The target is an archaeal protein containing an ArnR1-like winged helix-turn-helix domain. The site of interest spans helices and loops, and mixes lysines and arginines with aromatic and aliphatic side chains.

Target sequence: MDEGFILANKFRRVIFDELVSGETDIKRIWKKNRMIPRVAQRIIDEFISGGIVEKKGNTYVFTEEGKKLVETIGK

The starting design is an 85-residue helical minibinder: MSLEEGVKELKRLKREKGKKSDDEEFKEVVRKLLEDNPLWVRENGKTFSDMSDDEQKETIKEVYEDDPEWGEILAIIMLAVLKSQ

Predicted starting complex, target first:
Amino acid sequence: MDEGFILANKFRRVIFDELVSGETDIKRIWKKNRMIPRVAQRIIDEFISGGIVEKKGNTYVFTEEGKKLVETIGK
Amino acid sequence: MSLEEGVKELKRLKREKGKKSDDEEFKEVVRKLLEDNPLWVRENGKTFSDMSDDEQKETIKEVYEDDPEWGEILAIIMLAVLKSQ
């Protein structure tokens, strides 16, 4: 998964930035941003399928690959 | 008008309109919210319109359980978006 995929969609950017800030609860993300919950969940599922995010219990965190992508986008 | 400003105004109108059958002011705020927040409308509307009927109902239900007033308003907004597609 590359930075272009994330930067091409405002909600992908929103969810990515929330995870970078340390937020791990997708419910807080969609409530804060007035997203439709399934929009947020589909984006999270895309990040998991792309190997940059993993689910740990009820939380979502960056994988090692995801942490590298954070450095690339945050540059 | 920001999304959050619009949400607050729609909630206010819904509480004040109660039994009123005239919702022209409500429709105008909805129109302005949609015009002023095109990226929010496009991304949520596209995803919502691609859902099955059952998925759409479940989505509205999830929002309603968290915030009943917003859930009702969101349903109205998404139906308006679907009809405009």
């Amino acid at each position: 998964m590359d930075e272009g995929f994330i930067l091409a969609n405002k909600f992908r950017r929103v969810i990515f930035d929330e995870l970078v800030s340390g937020e791990t609860d997708i419910k807080r993300i969609w409530k804060k941003n007035r997203m439709i919950p399934r929009v947020a969940q589909r984006i999270i599922d895309e990040f998991i399928s792309g190997g940059i995010v993993e689910k740990k219990g009820n939380t979502y965190v960056f994988t090692e690959e995801g942490k590298k992508l954070v450095e690339t986008i945050g540059k | 008008m920001s999304l959050e400003e619009g949400v607050k105004e729609l909630k206010r109108l819904k509480r004040e309109k109660g039994k009123k059958s005239d919702d022209e002011e409500f429709k105008e705020v909805v129109r302005k919210l949609l015009e002023d927040n095109p990226l929010w409308v496009r991304e949520n509307g596209k995803t919502f319109s691609d859902m099955s009927d059952d998925e759409q109902k479940e989505t509205i239900k999830e929002v309603y359980e968290d915030d009943p007033e917003w859930g009702e308003i969101l349903a109205i907004i998404m139906l308006a978006v679907l009809k405009s597609q």

All structures and binding outcomes here are computed, and none has been tested by experiment. Each mutant is made from the best design so far, called the parent, and compared with it.

The first mutant, Glu4Gln, removes a negative charge from helix 1 of the binder. The starting design cannot be placed reliably on the target, so its residues have no known partners. This variant is predicted to bind less tightly than the parent. Its own placement is uncertain too, and no contact explains the loss.

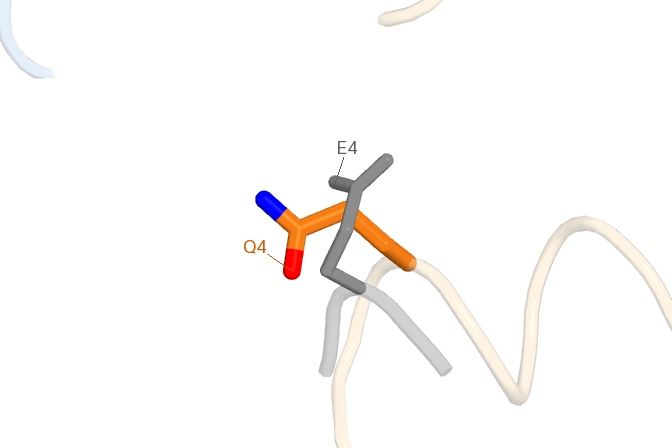
Glu4Gln is shown with the old side chain gray and the new one orange; target residues, blue in close-ups, are too distant to appear. Throughout, dashed lines are the polar contacts of just the one model drawn; the text goes by what most predictions agree on, which may be fewer bonds.

Glu4Arg reverses the charge of the same glutamate. The short version is that worse binding is predicted. No dependable complex emerges, although the two results together suggest that the acid is useful in this parent.

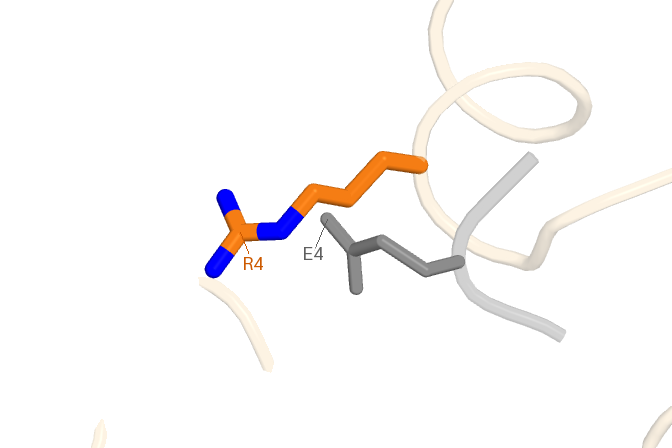
Glu4Arg is shown, with no target residue near enough to draw.

Trp40Gln exchanges a large aromatic ring in binder helix 3 for a polar amide. Computed affinity turns out lower. The loss of nonpolar surface is a plausible cause, but the model is too uncertain to say where it is missed.

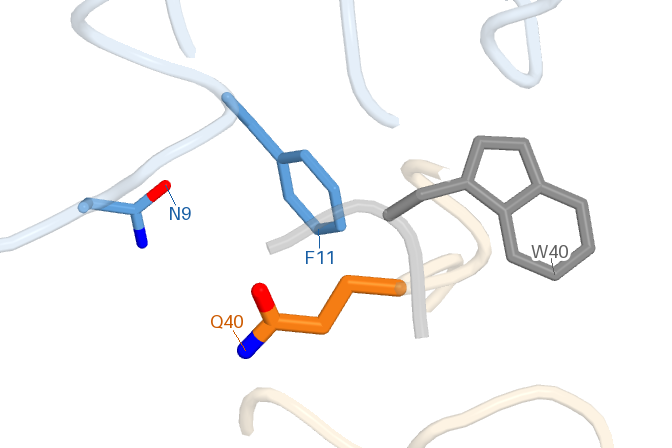
Trp40Gln is shown with target Asn9 and Phe11.

Glu43Lys turns an acid into a base one turn further along helix 3. With it in place, predicted binding is weaker than the parent's. No contacts can be assigned, though an added positive charge may sit poorly against so basic a site.

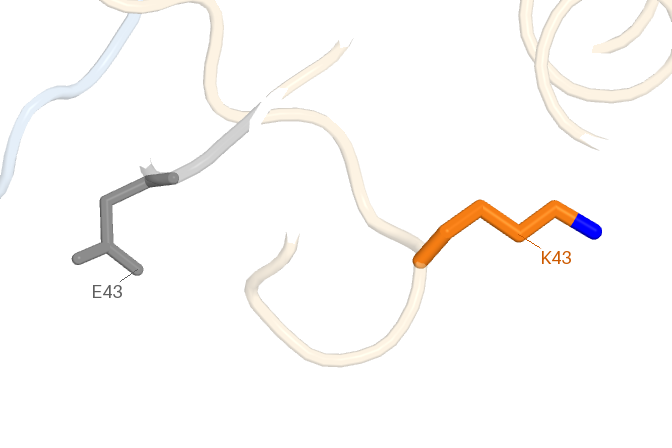
Glu43Lys is shown, with no target residue in range.

Thr47Val/Thr59Val replaces a hydroxyl with a methyl group in each of binder helices 3 and 4. The modelled effect on binding is about neutral, and the parent is kept. Making both positions more hydrophobic does not settle the binder on the target.

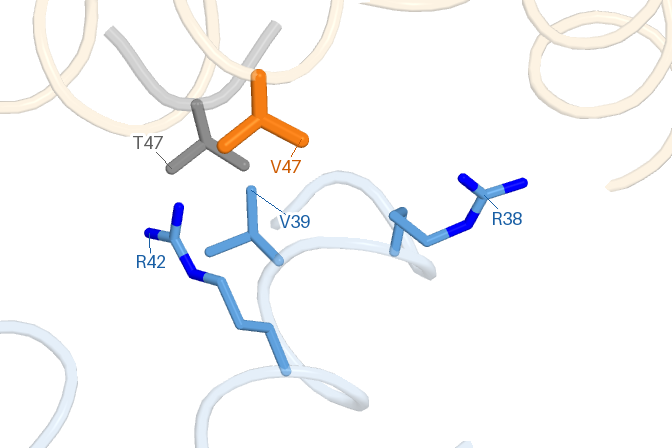
Thr47Val is shown with target Arg38, Val39 and Arg42.

Glu4Trp/Val7Asn replaces the helix 1 acid with a bulky ring and a nearby valine with an amide. Predicted engagement of the target wanes. The binding geometry remains unresolved, and the cost cannot be divided between the two changes.

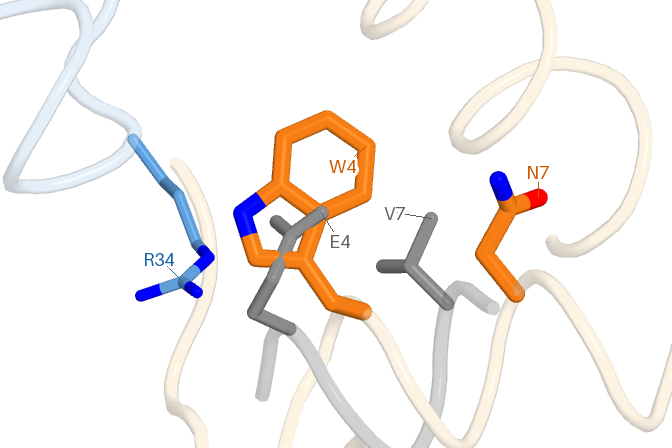
Glu4Trp/Val7Asn is shown with target Arg34.

Thr59Val removes the helix 4 hydroxyl while leaving binder Thr47 intact. Taken alone, it is expected to bind less tightly than the parent, again without a trustworthy structure. Since the earlier pair is about neutral, Thr47Val may offset its cost there.

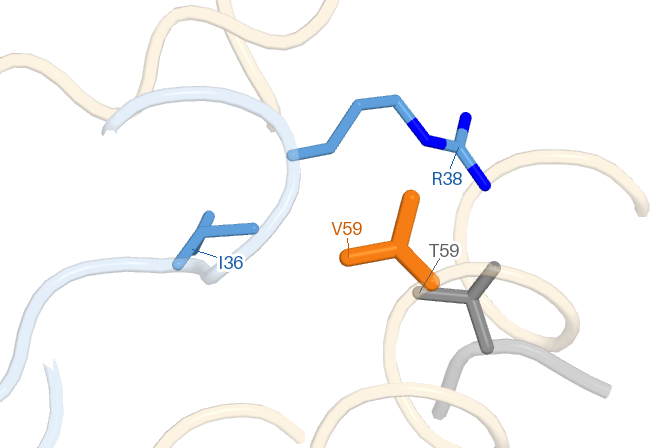
Thr59Val is shown with target Ile36 and Arg38.

Glu43Pro puts a proline in place of the helix 3 glutamate. The prediction, in brief, is worse binding. No contacts are available to explain it. Proline tends to disrupt helices, but lysine also fares poorly here, so loss of the acid may be the shared cause.

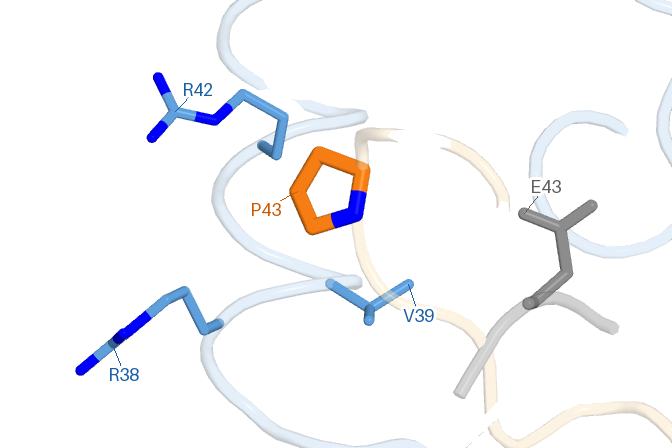
Glu43Pro is shown with target Arg38, Val39 and Arg42.

Met51Leu/Thr59Tyr places a branched side chain in a binder loop and an aromatic one in helix 4. Affinity is computed to be lower. The complex stays poorly defined, and neither change can be singled out.

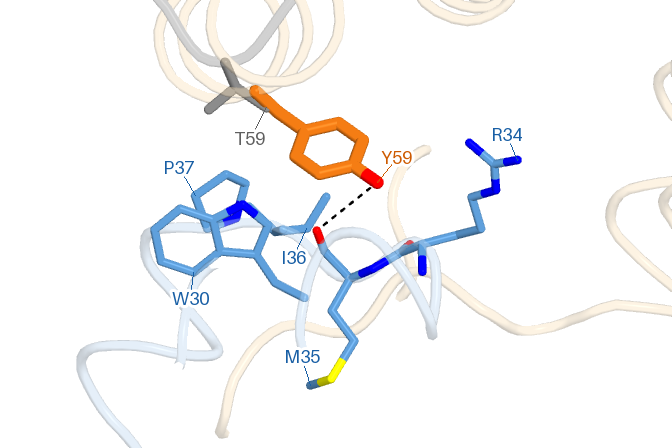
Thr59Tyr is shown with target Trp30, Arg34, Met35, Ile36 and Pro37.

Val7Glu brings a charge to a small hydrophobic position in binder helix 1. With this change, modelled binding is weaker than the parent's. There is no reliable interface to inspect, but the result, like that of the pair containing Val7Asn, fits a preference for a nonpolar residue.

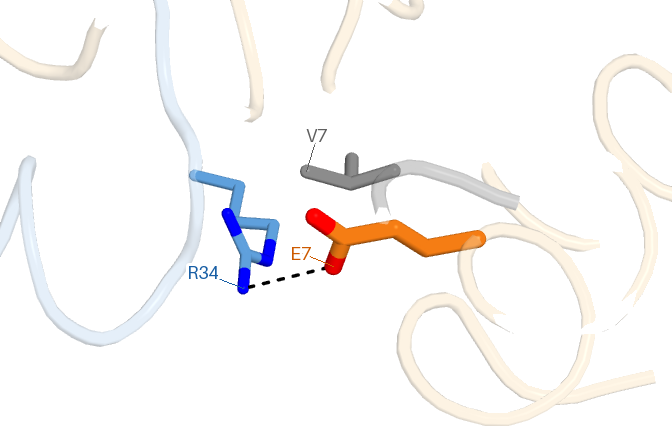
Val7Glu is shown with target Arg34.

Asn44Val trades an amide in binder helix 3 for a branched hydrocarbon. Judged against the parent, its predicted effect is roughly neutral, and it is not carried forward. The binder's position is still in doubt, so this says little about what the asparagine could do in a formed interface.

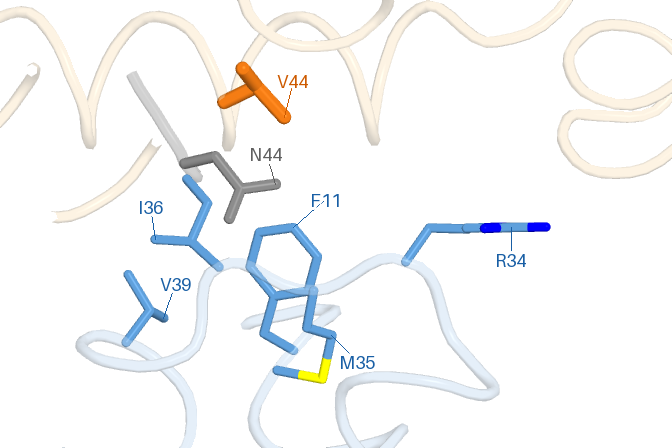
Asn44Val is shown with target Phe11, Arg34, Met35, Ile36 and Val39.

Glu4Lys/Thr59Leu combines a charge reversal in helix 1 with a larger aliphatic residue in helix 4. Engagement of the target is expected to weaken. No clear binding mode appears, and either change could be responsible, since single changes at both positions also lose ground.

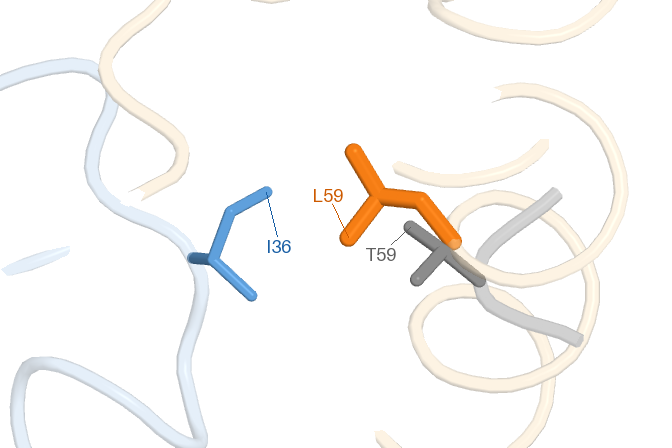
Thr59Leu is shown with target Ile36.

Leu3Met/Asp66Glu makes two conservative changes, in binder helices 1 and 4, at residues with no assignable partners. This variant is predicted to bind far more tightly and becomes the parent. The complex is now well defined: binder Glu66 forms salt bridges with target Lys27 and Lys31 and rests against both lysines and Trp30, while Met3 makes no lasting contact. The extra methylene of glutamate plausibly lets the carboxylate reach both amines, although neither change is tested alone.

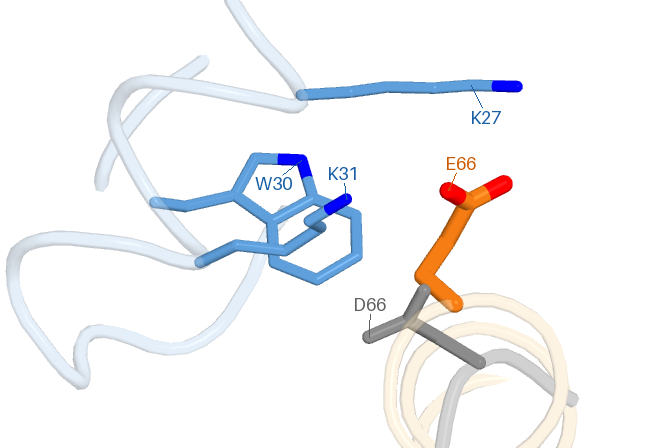
Asp66Glu is shown with target Lys27, Trp30 and Lys31.

Asp53Lys reverses a charge in binder helix 4, where the aspartate has no persistent contact with the target. In short, better binding is predicted, and the change joins the parent. The lysine has no regular partner on the target either, so contacts do not explain the gain. An effect on the binder's own helix or charge distribution is possible.

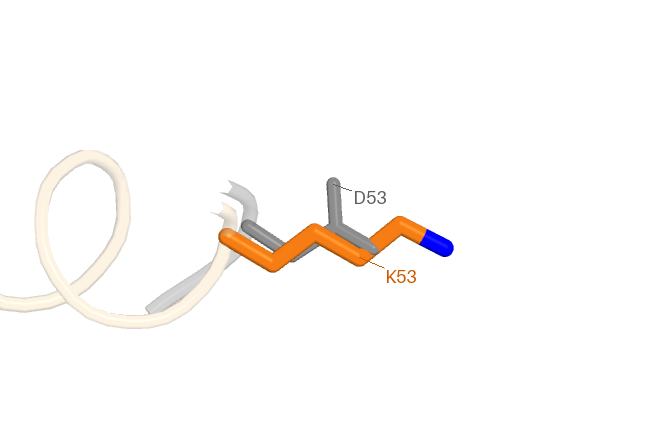
Asp53Lys is shown, with no target residue close enough to include.

Trp70Phe shrinks an aromatic residue in binder helix 5 that lies against target Arg34. Computed affinity turns out far lower, and the binder can no longer be placed with confidence. An indole offers arginine a broader, more electron-rich face than a phenyl ring does, which may be why so modest a change costs so much.

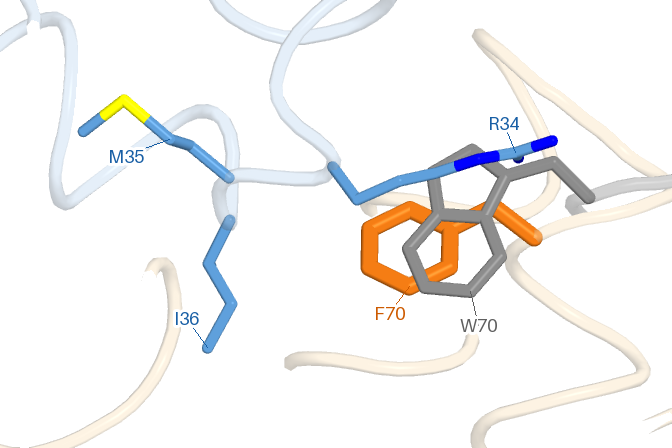
Trp70Phe is shown with target Arg34, Met35 and Ile36.

Glu4Gln returns, now in a parent whose Glu4 forms a salt bridge with target Arg34. With the amide in place, predicted binding is far weaker. Gln4 keeps no stable hold on the target. Because the two side chains are nearly the same size, the missing charge is the likely cause in this setting.

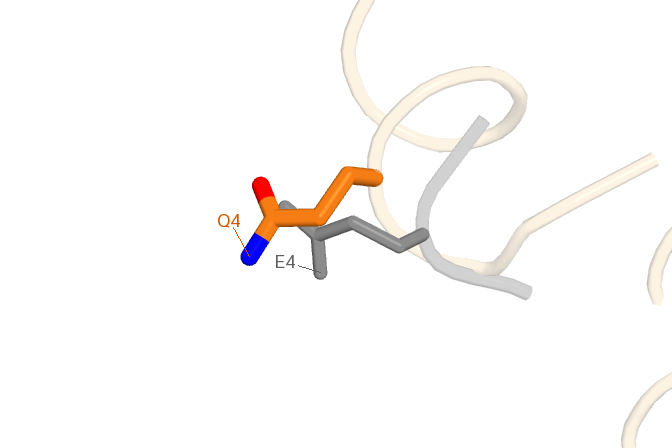
Glu4Gln is shown in this parent, with no target residue near enough to draw.

Leu39Asp puts an acid in binder helix 3, where leucine only grazes target Phe11. The modelled effect on binding is an improvement, and this mutant becomes the parent. Asp39 brushes target Lys10 and Phe11 without forming a salt bridge. It may benefit from longer-range attraction to the lysine while giving up little packing.

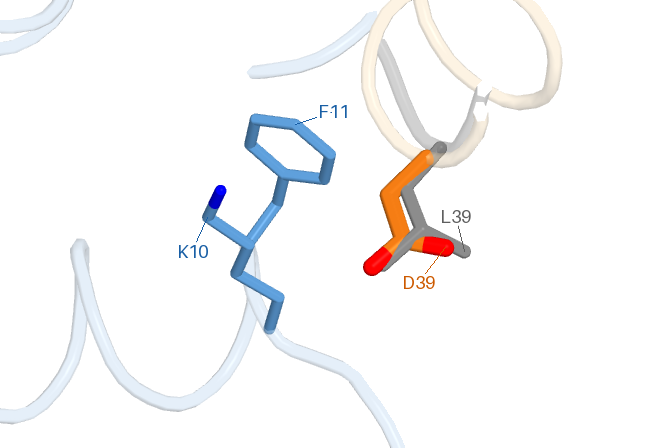
Leu39Asp is shown with target Lys10 and Phe11.

Glu4Lys/Glu62Val replaces two binder acids: Glu4, paired with target Arg34, and Glu62 in helix 4, which lies against target Trp30 and Pro37. Predicted engagement persists about unchanged, so the parent stays. Lys4 touches and hydrogen-bonds to target Asn33, while Val62 retains only the Trp30 contact. Elsewhere, binder Asp67 gains a salt bridge to Arg34, and binder Asn44 meets target Val39. These contacts may compensate for the lost ones, suggesting that Arg34 can take its acidic partner from another position.

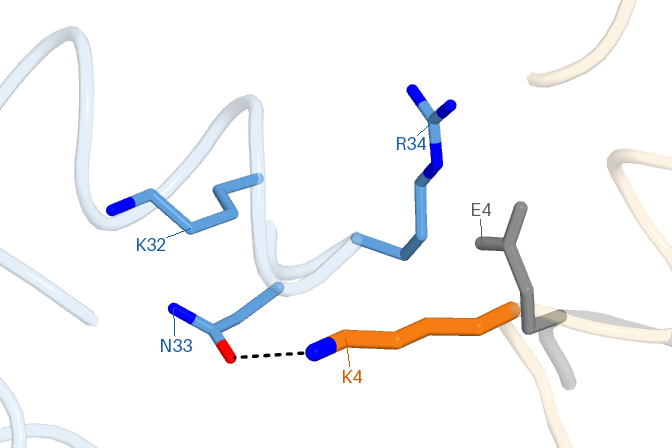
Glu4Lys is shown with target Lys32, Asn33 and Arg34.

Val7Asp/Trp40Val alters two binder residues around target Arg34. Val7 leans on that arginine, while Trp40 hydrogen-bonds to its backbone and also contacts target Phe11. The variant is expected to bind far less tightly than the parent. Asp7 has no consistent contact, and Val40 scarcely reaches Arg34. Binder Glu4 loses its salt bridge, and Glu43 its hydrogen bond to target Asn9.

The rearranged interface has some gains: binder Asp39 pairs with target Lys10, Asn44 bonds to the Arg34 backbone, Phe48 meets target Ile36, and Lys11 no longer sits near the like charge of Arg34. These apparently cannot replace what is lost. Both changes may contribute, as the earlier single changes at these positions are also unfavorable.

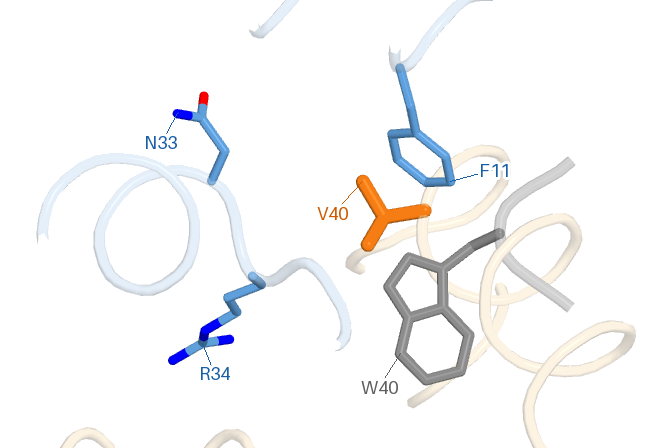
Trp40Val is shown with target Phe11, Asn33 and Arg34.

The best design overall is Leu3Met/Leu39Asp/Asp53Lys/Asp66Glu, which has a confidently modelled interface and is predicted to bind far better than the start.

Its sequence is: MSMEEGVKELKRLKREKGKKSDDEEFKEVVRKLLEDNPDWVRENGKTFSDMSKDEQKETIKEVYEEDPEWGEILAIIMLAVLKSQ

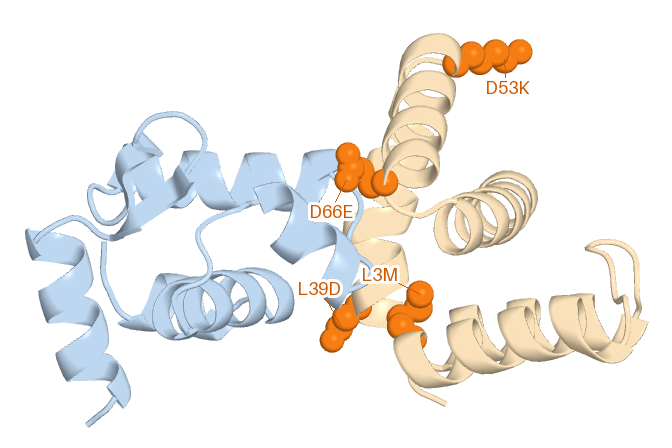
The final complex is shown with the target pale blue, the binder pale orange and the side chains that differ from the start as orange spheres.

The predictions favor a binder that meets this target's basic side chains with acids. Binder Glu66 pairs with target Lys27 and Lys31, Glu4 with Arg34, Glu43 with Arg42, and Glu55 with Arg38. At the rim, aspartate is preferred to leucine at binder position 39, near target Lys10. Binder Lys53 is favored too, without a direct contact to account for it.

They also favor close packing among these charges. Binder Trp70 and Val7 lie against target Arg34, while Trp40 bonds to its backbone and covers target Phe11. Binder Asn44, Thr47 and Leu74 gather around target Ile36, and binder Glu62 and Val63 meet target Trp30 and Pro37, although these roles rest mainly on the final model.

The changes to avoid, by these predictions, are smaller side chains in place of either tryptophan, an acidic or polar residue at binder position 7, lysine or proline at 43, and removal of the acid at 4 when nothing else pairs with target Arg34.